Side-chain swaps in a minibinder for a Burkholderia ubonensis acyl-CoA thioesterase

Target sequence: MKQGTILNISRRLVMSKDLNGSHRLFGGTILSWIDEQAYVEAISLLDADNVVTRYISEVEFISGAKVGDVVEVRTVFCKTGRTSITLKVEVFNFTTQKVIATANEVVMVNVDKSGLPLMCKQPHPSVNNDAS

Starting binder sequence: DDDDFEPDDETLAVLDEVLSEVRRRGGNVSLAEMKALFVQRYRDSGVLSEADIERYYNQNAPTFPAILKLFRSQ

Computed backbone of the complex, before any changes:
């Protein structure tokens, strides 16, 4: 799979519970959307039973949303390692056509039932195996 | 000109109720039925005048087709 391949896009409705007292999206809500999307994508791409989040890069918060806005959470393939996948996740306001936030690196690790790293089942042509 | 309406927390809470009800119906409402629900909920709440209900409806209505499509896909 090539770096930059656009993967799944999921959509969510902004509700008032997603906003803080200044009527801006909570940073924590945005992070939960990023993590959940990365989780689902990693399960699918790695054919995994379970994955854990190892790392979420800095998140740049660019614009907001209001109640009733439809938000897209978009994933982009970056790379795979022996036990992991790295994704870029973009949170996009479909209603306003503006980017809400980006996380340039989200690393999900394939794990066994004990939580230990497990080799990925499907090799990817662009794999740079993690030596560690 | 400027039709922007800055809702307070009570106004947003009623919008949440409208959107939640449409979601419970799986988006199985027409745009006309969604308007009727919107207007009824705001009338019942008393948080907006009649003129402000119409103004706020018009501000939000452009988003409703995408919202219905979302709910129908779930």
């Amino acid at each position: 799979m090539k770096q930059g391949t656009i993967l799944n896009i999921s959509r969510r409705l902004v509700m008032s519970k997603d906003l803080n007292g200044s009527h801006r999206l909570f940073g924590g809500t945005i992070l939960s959307w990023i993590d959940e999307q990365a989780y689902v994508e990693a399960i699918s791409l790695l054919d995994a039973d379970n994955v854990v989040t190892r790392y979420i890069s800095e998140v740049e918060f660019i614009s907001g949303a209001k109640v009733g806005d439809v938000v897209e959470v978009r994933t982009v393939f970056c790379k795979t390692g022996r036990t992991s996948i790295t994704l870029k996740v973009e949170v996009f306001n479909f209603t306003t056509q503006k980017v809400i936030a980006t996380a340039n690196e989200v690393v999900m690790v394939n794990v066994d039932k004990s939580g230990l790293p497990l080799m990925c089942k499907q090799p990817h042509p662009s794999v740079n195996n993690d030596a560690s | 000109d400027d039709d922007d309406f800055e809702p307070d927390d009570e106004t947003l809470a009623v919008l949440d109720e409208v959107l939640s009800e449409v979601r419970r119906r799986g988006g199985n409402v027409s745009l006309a039925e969604m308007k009727a629900l919107f207007v009824q909920r705001y009338r019942d709440s008393g948080v907006l005048s009649e003129a402000d209900i119409e103004r706020y409806y018009n501000q939000n209505a452009p988003t409703f087709p995408a919202i219905l499509k979302l709910f129908r896909s779930q």

The site on the thioesterase spanned strand residues around Leu13 and Gly68, loop residues including Met15 and Val67, and the helical Ser16. In the binder's first helix, Leu12 and Leu15 lay against target Val67, Leu19 covered target Leu13 and Met15, and Asp16 hydrogen-bonded to target Ser16. From its third helix, Ile67, Leu70 and Phe71 converged on target Leu13.

All structures and all gains or losses described here were computed, not measured. Each round changed the binder and compared it with the reference, the best design up to that point.

Round 1 combined D9F, L19E and I67V. Asp9 had grazed target His23, while Leu19 and Ile67 flanked target Leu13. Predicted binding was weaker, and no reliable pose emerged. Putting a charge on a nonpolar patch while trimming a neighboring contact may have been costly.

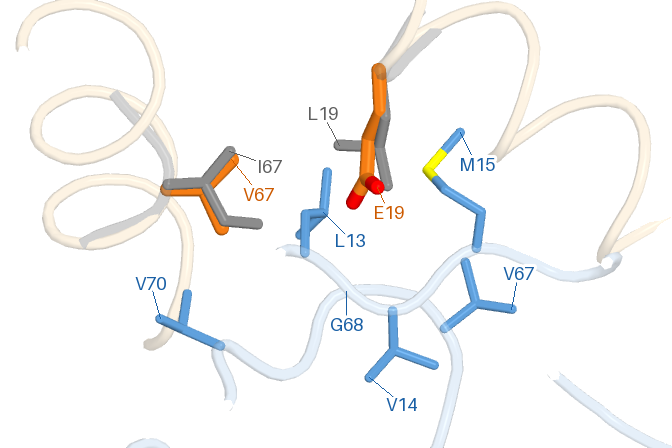
I67V and L19E near target Leu13, Met15 and Gly68, with old side chains gray, new ones orange and target residues blue. The close-ups each come from a single predicted structure, whose polar contacts are dashed; some don't hold up in repeat predictions, and the text doesn't count them.

Round 2 paired D9F, at the fringe by target His23, with F71Y, where phenylalanine had rested on target Leu13. Computed binding went down, leaving the pose uncertain. Tyrosine's hydroxyl may have suited the leucine poorly, though D9F could equally have been responsible.

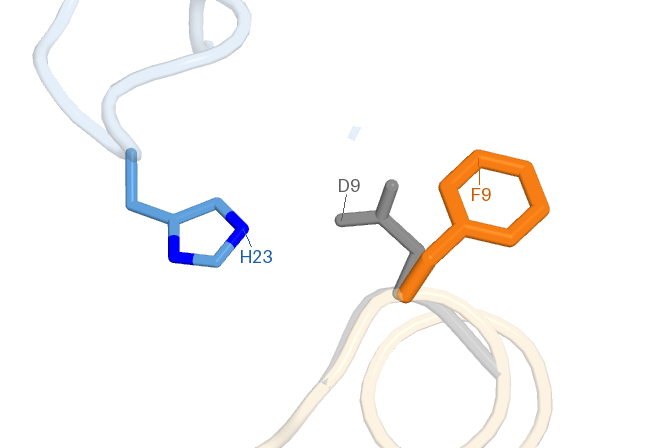
D9F beside target His23.

Round 3 made D9G, D16N and L19I, altering the light touch on target His23, the hydrogen bonds to target Ser16 and the cover over target Leu13 and Met15. The set was computed to be strongly unfavorable and gave no trustworthy pose. Asparagine lacks aspartate's charge, and glycine and isoleucine favor helices less than leucine does, so several causes were plausible.

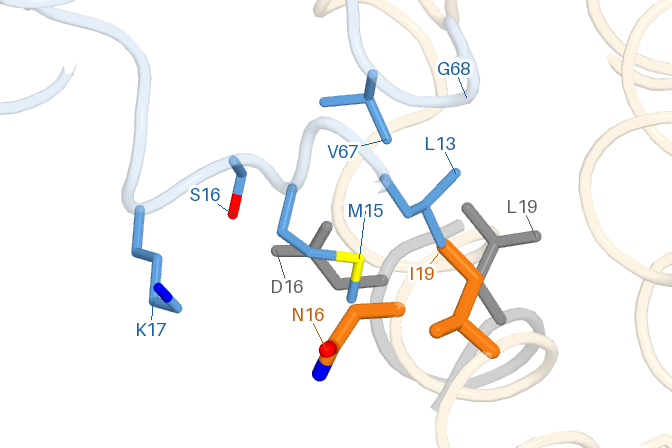
D16N and L19I near target Leu13, Met15, Ser16 and Lys17.

Round 4 introduced R23Q and F71L. Arg23 had only brushed target Leu13, against which Phe71 sat. Predicted binding was stronger, and this design became the reference. Leu71 kept the contact, while Gln23 had no steady partner. Binder Asp9 settled against target His23, and Asp16 left target Met15. A smaller aliphatic side chain may have fitted target Leu13 better than a ring.

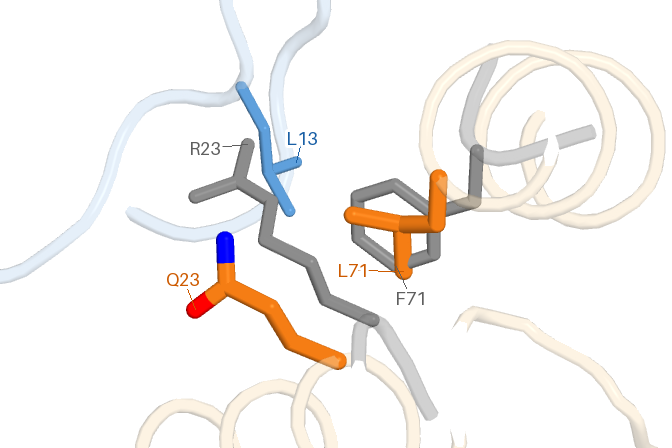
F71L and R23Q around target Leu13.

Round 5 tested N60M and Q74I, replacing residues that had no persistent contact with the target. The pair was disfavored by the calculation. Neither new side chain found a partner, so the contacts offered no explanation.

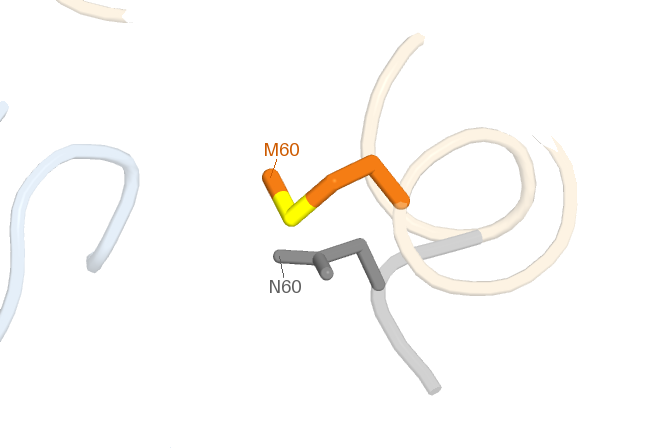
N60M, with no target residue close enough to show.

Round 6 brought P7V, in a loop that skimmed target Lys66, and I67E, where isoleucine had leaned on target Leu13. The variant was much less likely to bind, by the model, and could not be placed with confidence. A carboxylate probably suited this nonpolar spot badly, and losing proline may have loosened the loop.

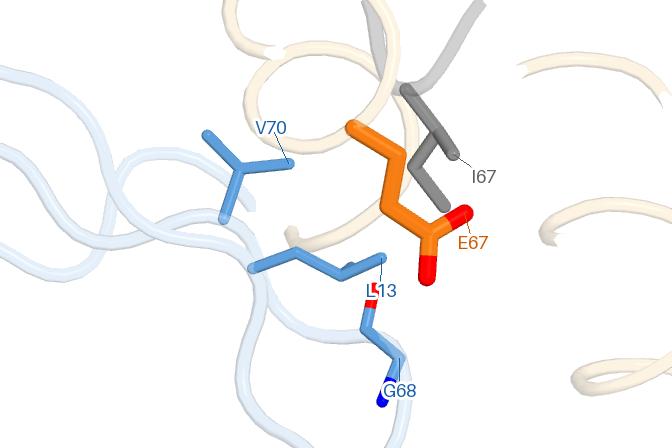
I67E near target Leu13, Gly68 and Val70.

Round 7 combined I67S, L70A and Q74I. Ile67 had touched target Leu13, Leu70 had lain across target Arg11, Arg12 and Leu13, and Gln74 had been free. Computed binding went up, and all three swaps entered the reference.

The binder had shifted. Ser67 hydrogen-bonded to the backbone of target Gly68. Ala70 bonded through its own backbone to target Arg11 and nestled against target Val70 and Phe94, while Ile74 met target Ile9 and Arg11. Binder Asp16 regained target Met15 and added a bond to the backbone of target Lys17, although Asp9 left target His23. Smaller side chains probably let the helix seat differently, which could explain why Ile74 found partners it had lacked in round 5.

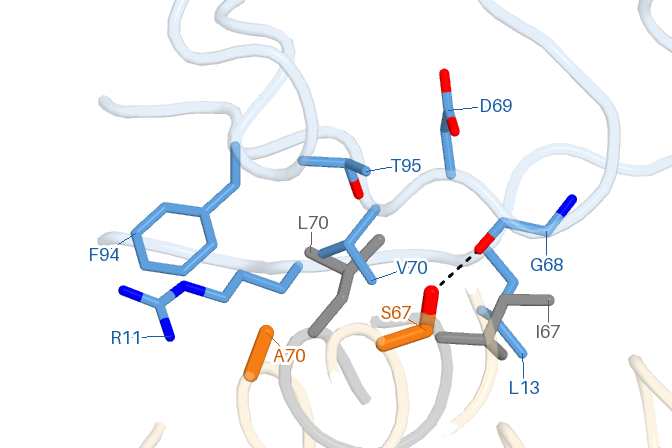
L70A and I67S among target Arg11, Leu13, Gly68, Val70 and Phe94.

Round 8 made D16M and T63H. Asp16 had bonded to target Ser16 and Lys17, and Thr63 had lightly touched target Val67, Gly68 and Asp69. Predicted binding was far weaker, with no dependable pose. Methionine could not reproduce aspartate's hydrogen bonds, a likely cause, though the larger histidine may have contributed.

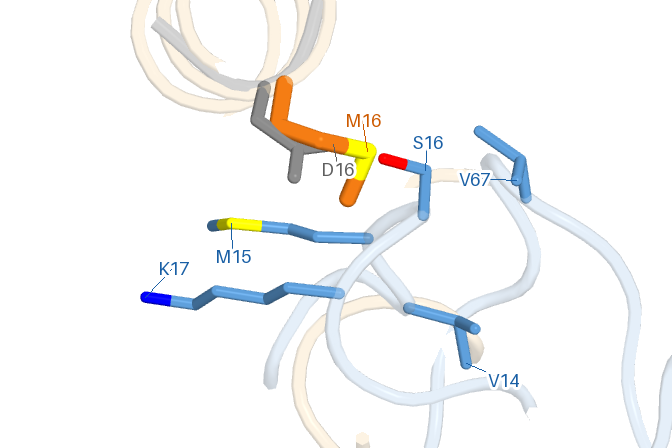
D16M beside target Met15, Ser16 and Lys17.

Round 9 paired Q23V with N60L. By then Gln23 lay against target Arg12 and bonded to the backbone of target Leu13, while Asn60 grazed target Val67. The calculation strongly disfavored the pair. Val23 touched target Leu13 without the hydrogen bond, and Leu60 had no steady partner. Binder Val22, Leu71 and Ile74 lost contact with target Leu13, Arg11 and Ile9, respectively. The glutamine may have helped hold the binder along this strand.

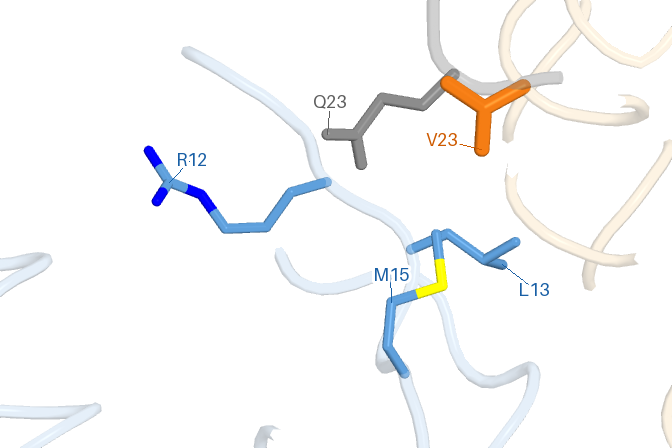
Q23V near target Arg12, Leu13 and Met15.

Round 10 introduced A51E and K69R at third-helix positions with no lasting target contact. The pair was computed to be favorable and was carried into the reference. Neither new residue engaged the target, and binder Leu15 lost its contact with target Val67. The interface contacts did not explain the gain.

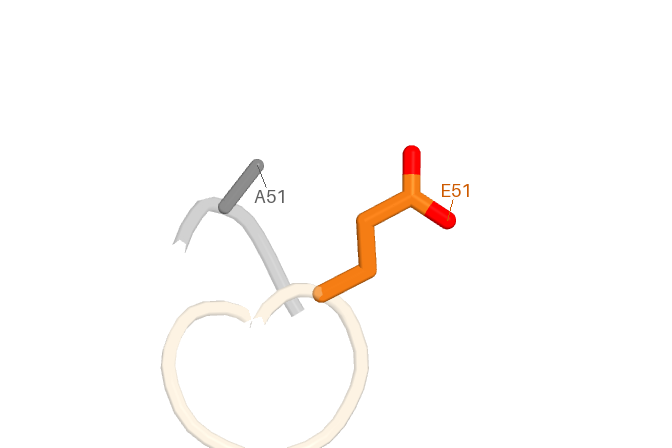
A51E, with no target residue near enough to show.

Round 11 tested A70V and L71A. Ala70 had sat against target Val70 and Phe94, and Leu71 against target Arg11 and Leu13. Computed binding went down sharply, and no convincing pose remained. Valine may have crowded a tight space while alanine left a gap next door.

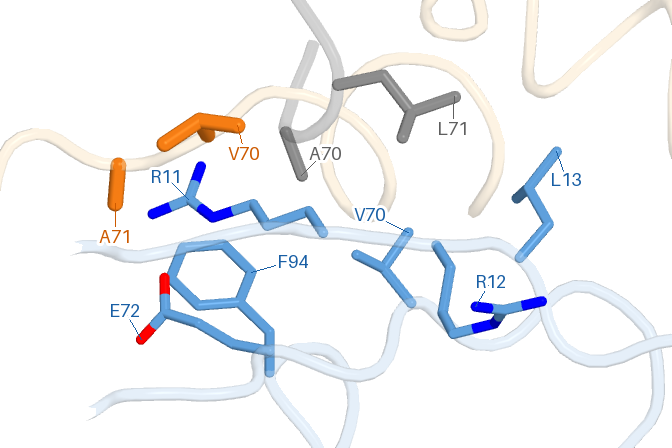
L71A and A70V near target Arg11, Leu13, Val70 and Phe94.

Round 12 made Y56F and N60M. Both old residues had brushed target Val67, and Tyr56 also target Ser16. By the model, the variant was less likely to bind. Met60 now rested on target Val67, while Phe56 had no stable contact. The added nonpolar contact apparently did not offset whatever the polar groups had supplied.

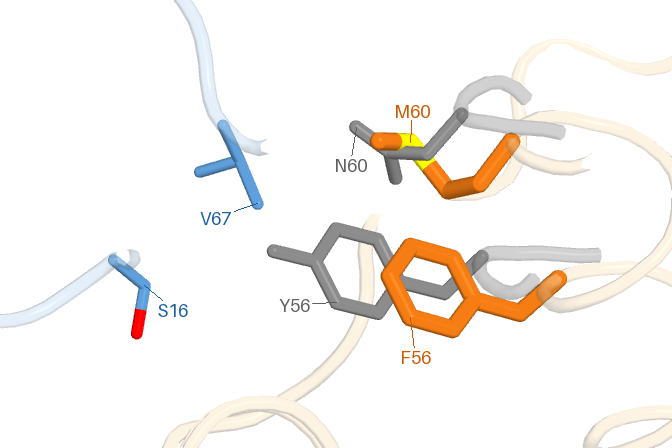
N60M and Y56F near target Ser16 and Val67.

Round 13 combined D16N, S67F and L71K. Asp16 had bonded to target Ser16 and Lys17, Ser67 to target Gly68, and Leu71 had covered target Arg11 and Leu13. Predicted binding was much weaker, and the pose was unresolved. Each swap had a plausible cost: a lost charge, a ring in place of a hydroxyl, and a positive charge beside an arginine.

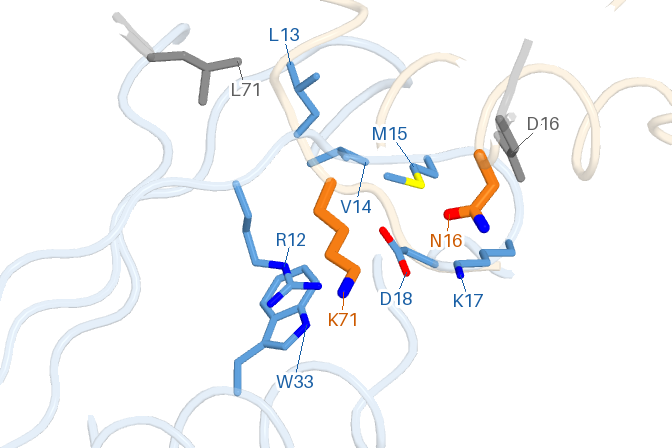
D16N and L71K near target Arg12, Leu13, Met15 and Lys17.

Round 14 brought A70I, S73R and I74Q. All three old residues had engaged target Arg11, Ser73 through a hydrogen bond, with Ala70 also meeting target Val70 and Phe94, and Ile74 target Ile9. The set was computed to be highly unfavorable and yielded no secure pose. Crowding at position 70 and repulsion between arginines were both possible.

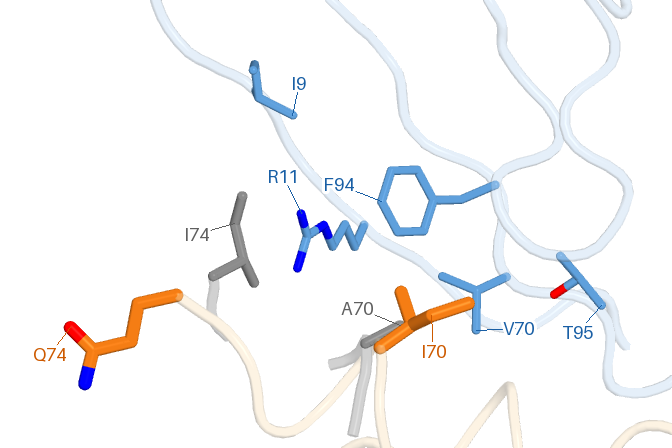
A70I and I74Q near target Ile9, Arg11, Val70 and Phe94.

Round 15 paired A70L, facing target Val70 and Phe94, with L71F, facing target Arg11 and Leu13. Computed binding went down steeply, without a reliable pose. Both swaps restored starting residues, suggesting that bulk tolerated in the original arrangement no longer fitted the shifted one.

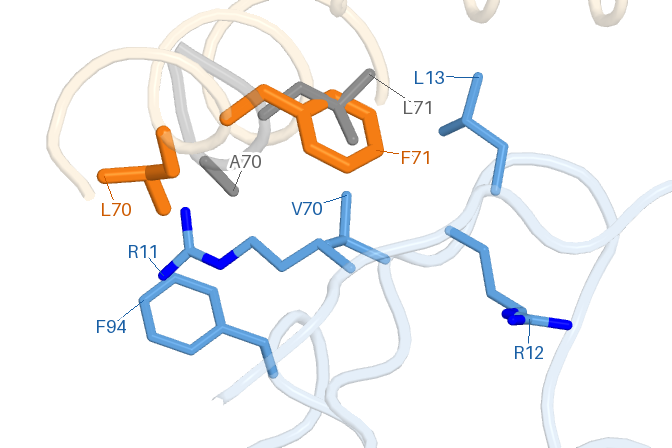
A70L and L71F near target Arg11, Leu13, Val70 and Phe94.

Round 16 tested Y56F and A66G. Tyr56 had skimmed target Ser16 and Val67, while Ala66 had no steady partner. The pair was heavily disfavored by the calculation. The binder moved, bringing Phe56 onto target Val67 and Gly68, but Ser67 lost its bond to target Gly68 and Ala70 left target Val70 and Phe94. Gly66 made no lasting contact, yet its flexibility may have unsettled the helix carrying those residues.

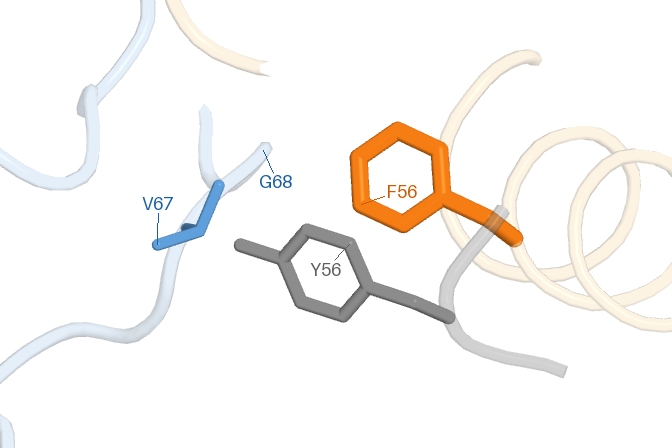
Y56F beside target Val67 and Gly68.

Round 17 made N60F and I74Q. Asn60 had lightly touched target Val67, and Ile74 had rested on target Ile9 and Arg11. Predicted binding was far weaker. Phe60 reached target Val67 and Gly68, and Gln74 stayed on target Arg11, bonding to its backbone. However, position 74 no longer touched target Ile9, and binder Ser20 left target Met15. The new contacts apparently did not replace the lost packing.

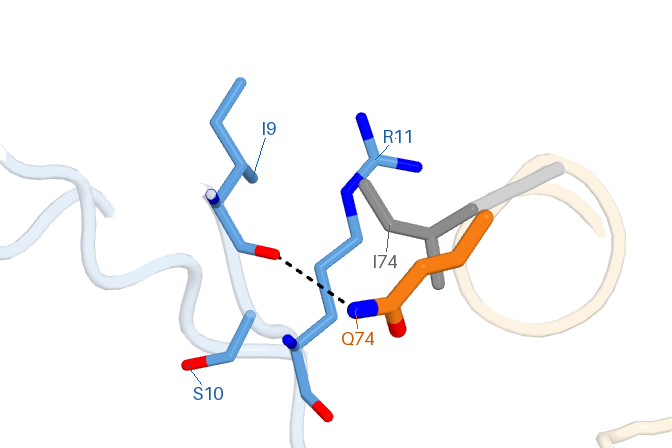
I74Q near target Ile9, Ser10 and Arg11.

The best design came from round 10 and carried R23Q, A51E, I67S, K69R, L70A, F71L and Q74I. It had a confidently modelled interface and much stronger predicted binding than the start.

Final binder sequence: DDDDFEPDDETLAVLDEVLSEVQRRGGNVSLAEMKALFVQRYRDSGVLSEEDIERYYNQNAPTFPASLRALRSI

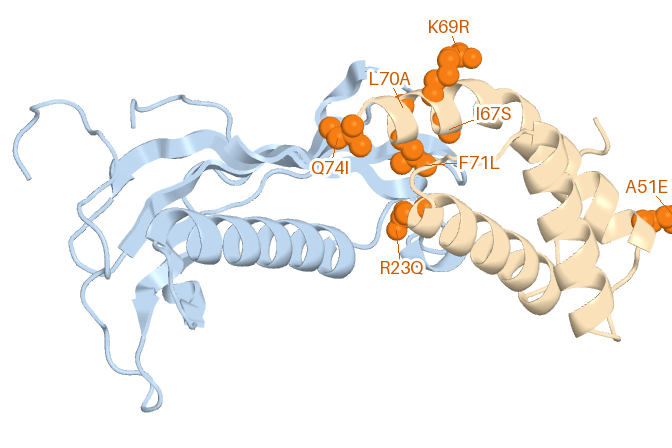
The final complex, with the target pale blue, the binder pale orange and side chains that differ from the start as orange spheres.

Because swaps always came in groups, the preferences of single positions remained inferences. The predictions favored nonpolar cover for target Leu13, supplied by binder Leu19, Val22 and Leu71, and for target Ile9, supplied by Ile74. Around these they favored hydrogen bonds from binder Asp16 to target Ser16 and Lys17, Gln23 to the backbone of target Leu13, Ser67 to the backbone of target Gly68, and Ser73 to target Arg11. In this pose, binder position 70 was best kept as small as alanine, fitting against target Val70 and Phe94.

The predictions argued against replacing binder Asp16, restoring bulk at 67 or 70, placing charges against target Leu13, or putting glycine in the contacting helices. Every variant with a nonpolar residue at binder position 60 also fell short, even when that residue gained contact with the target.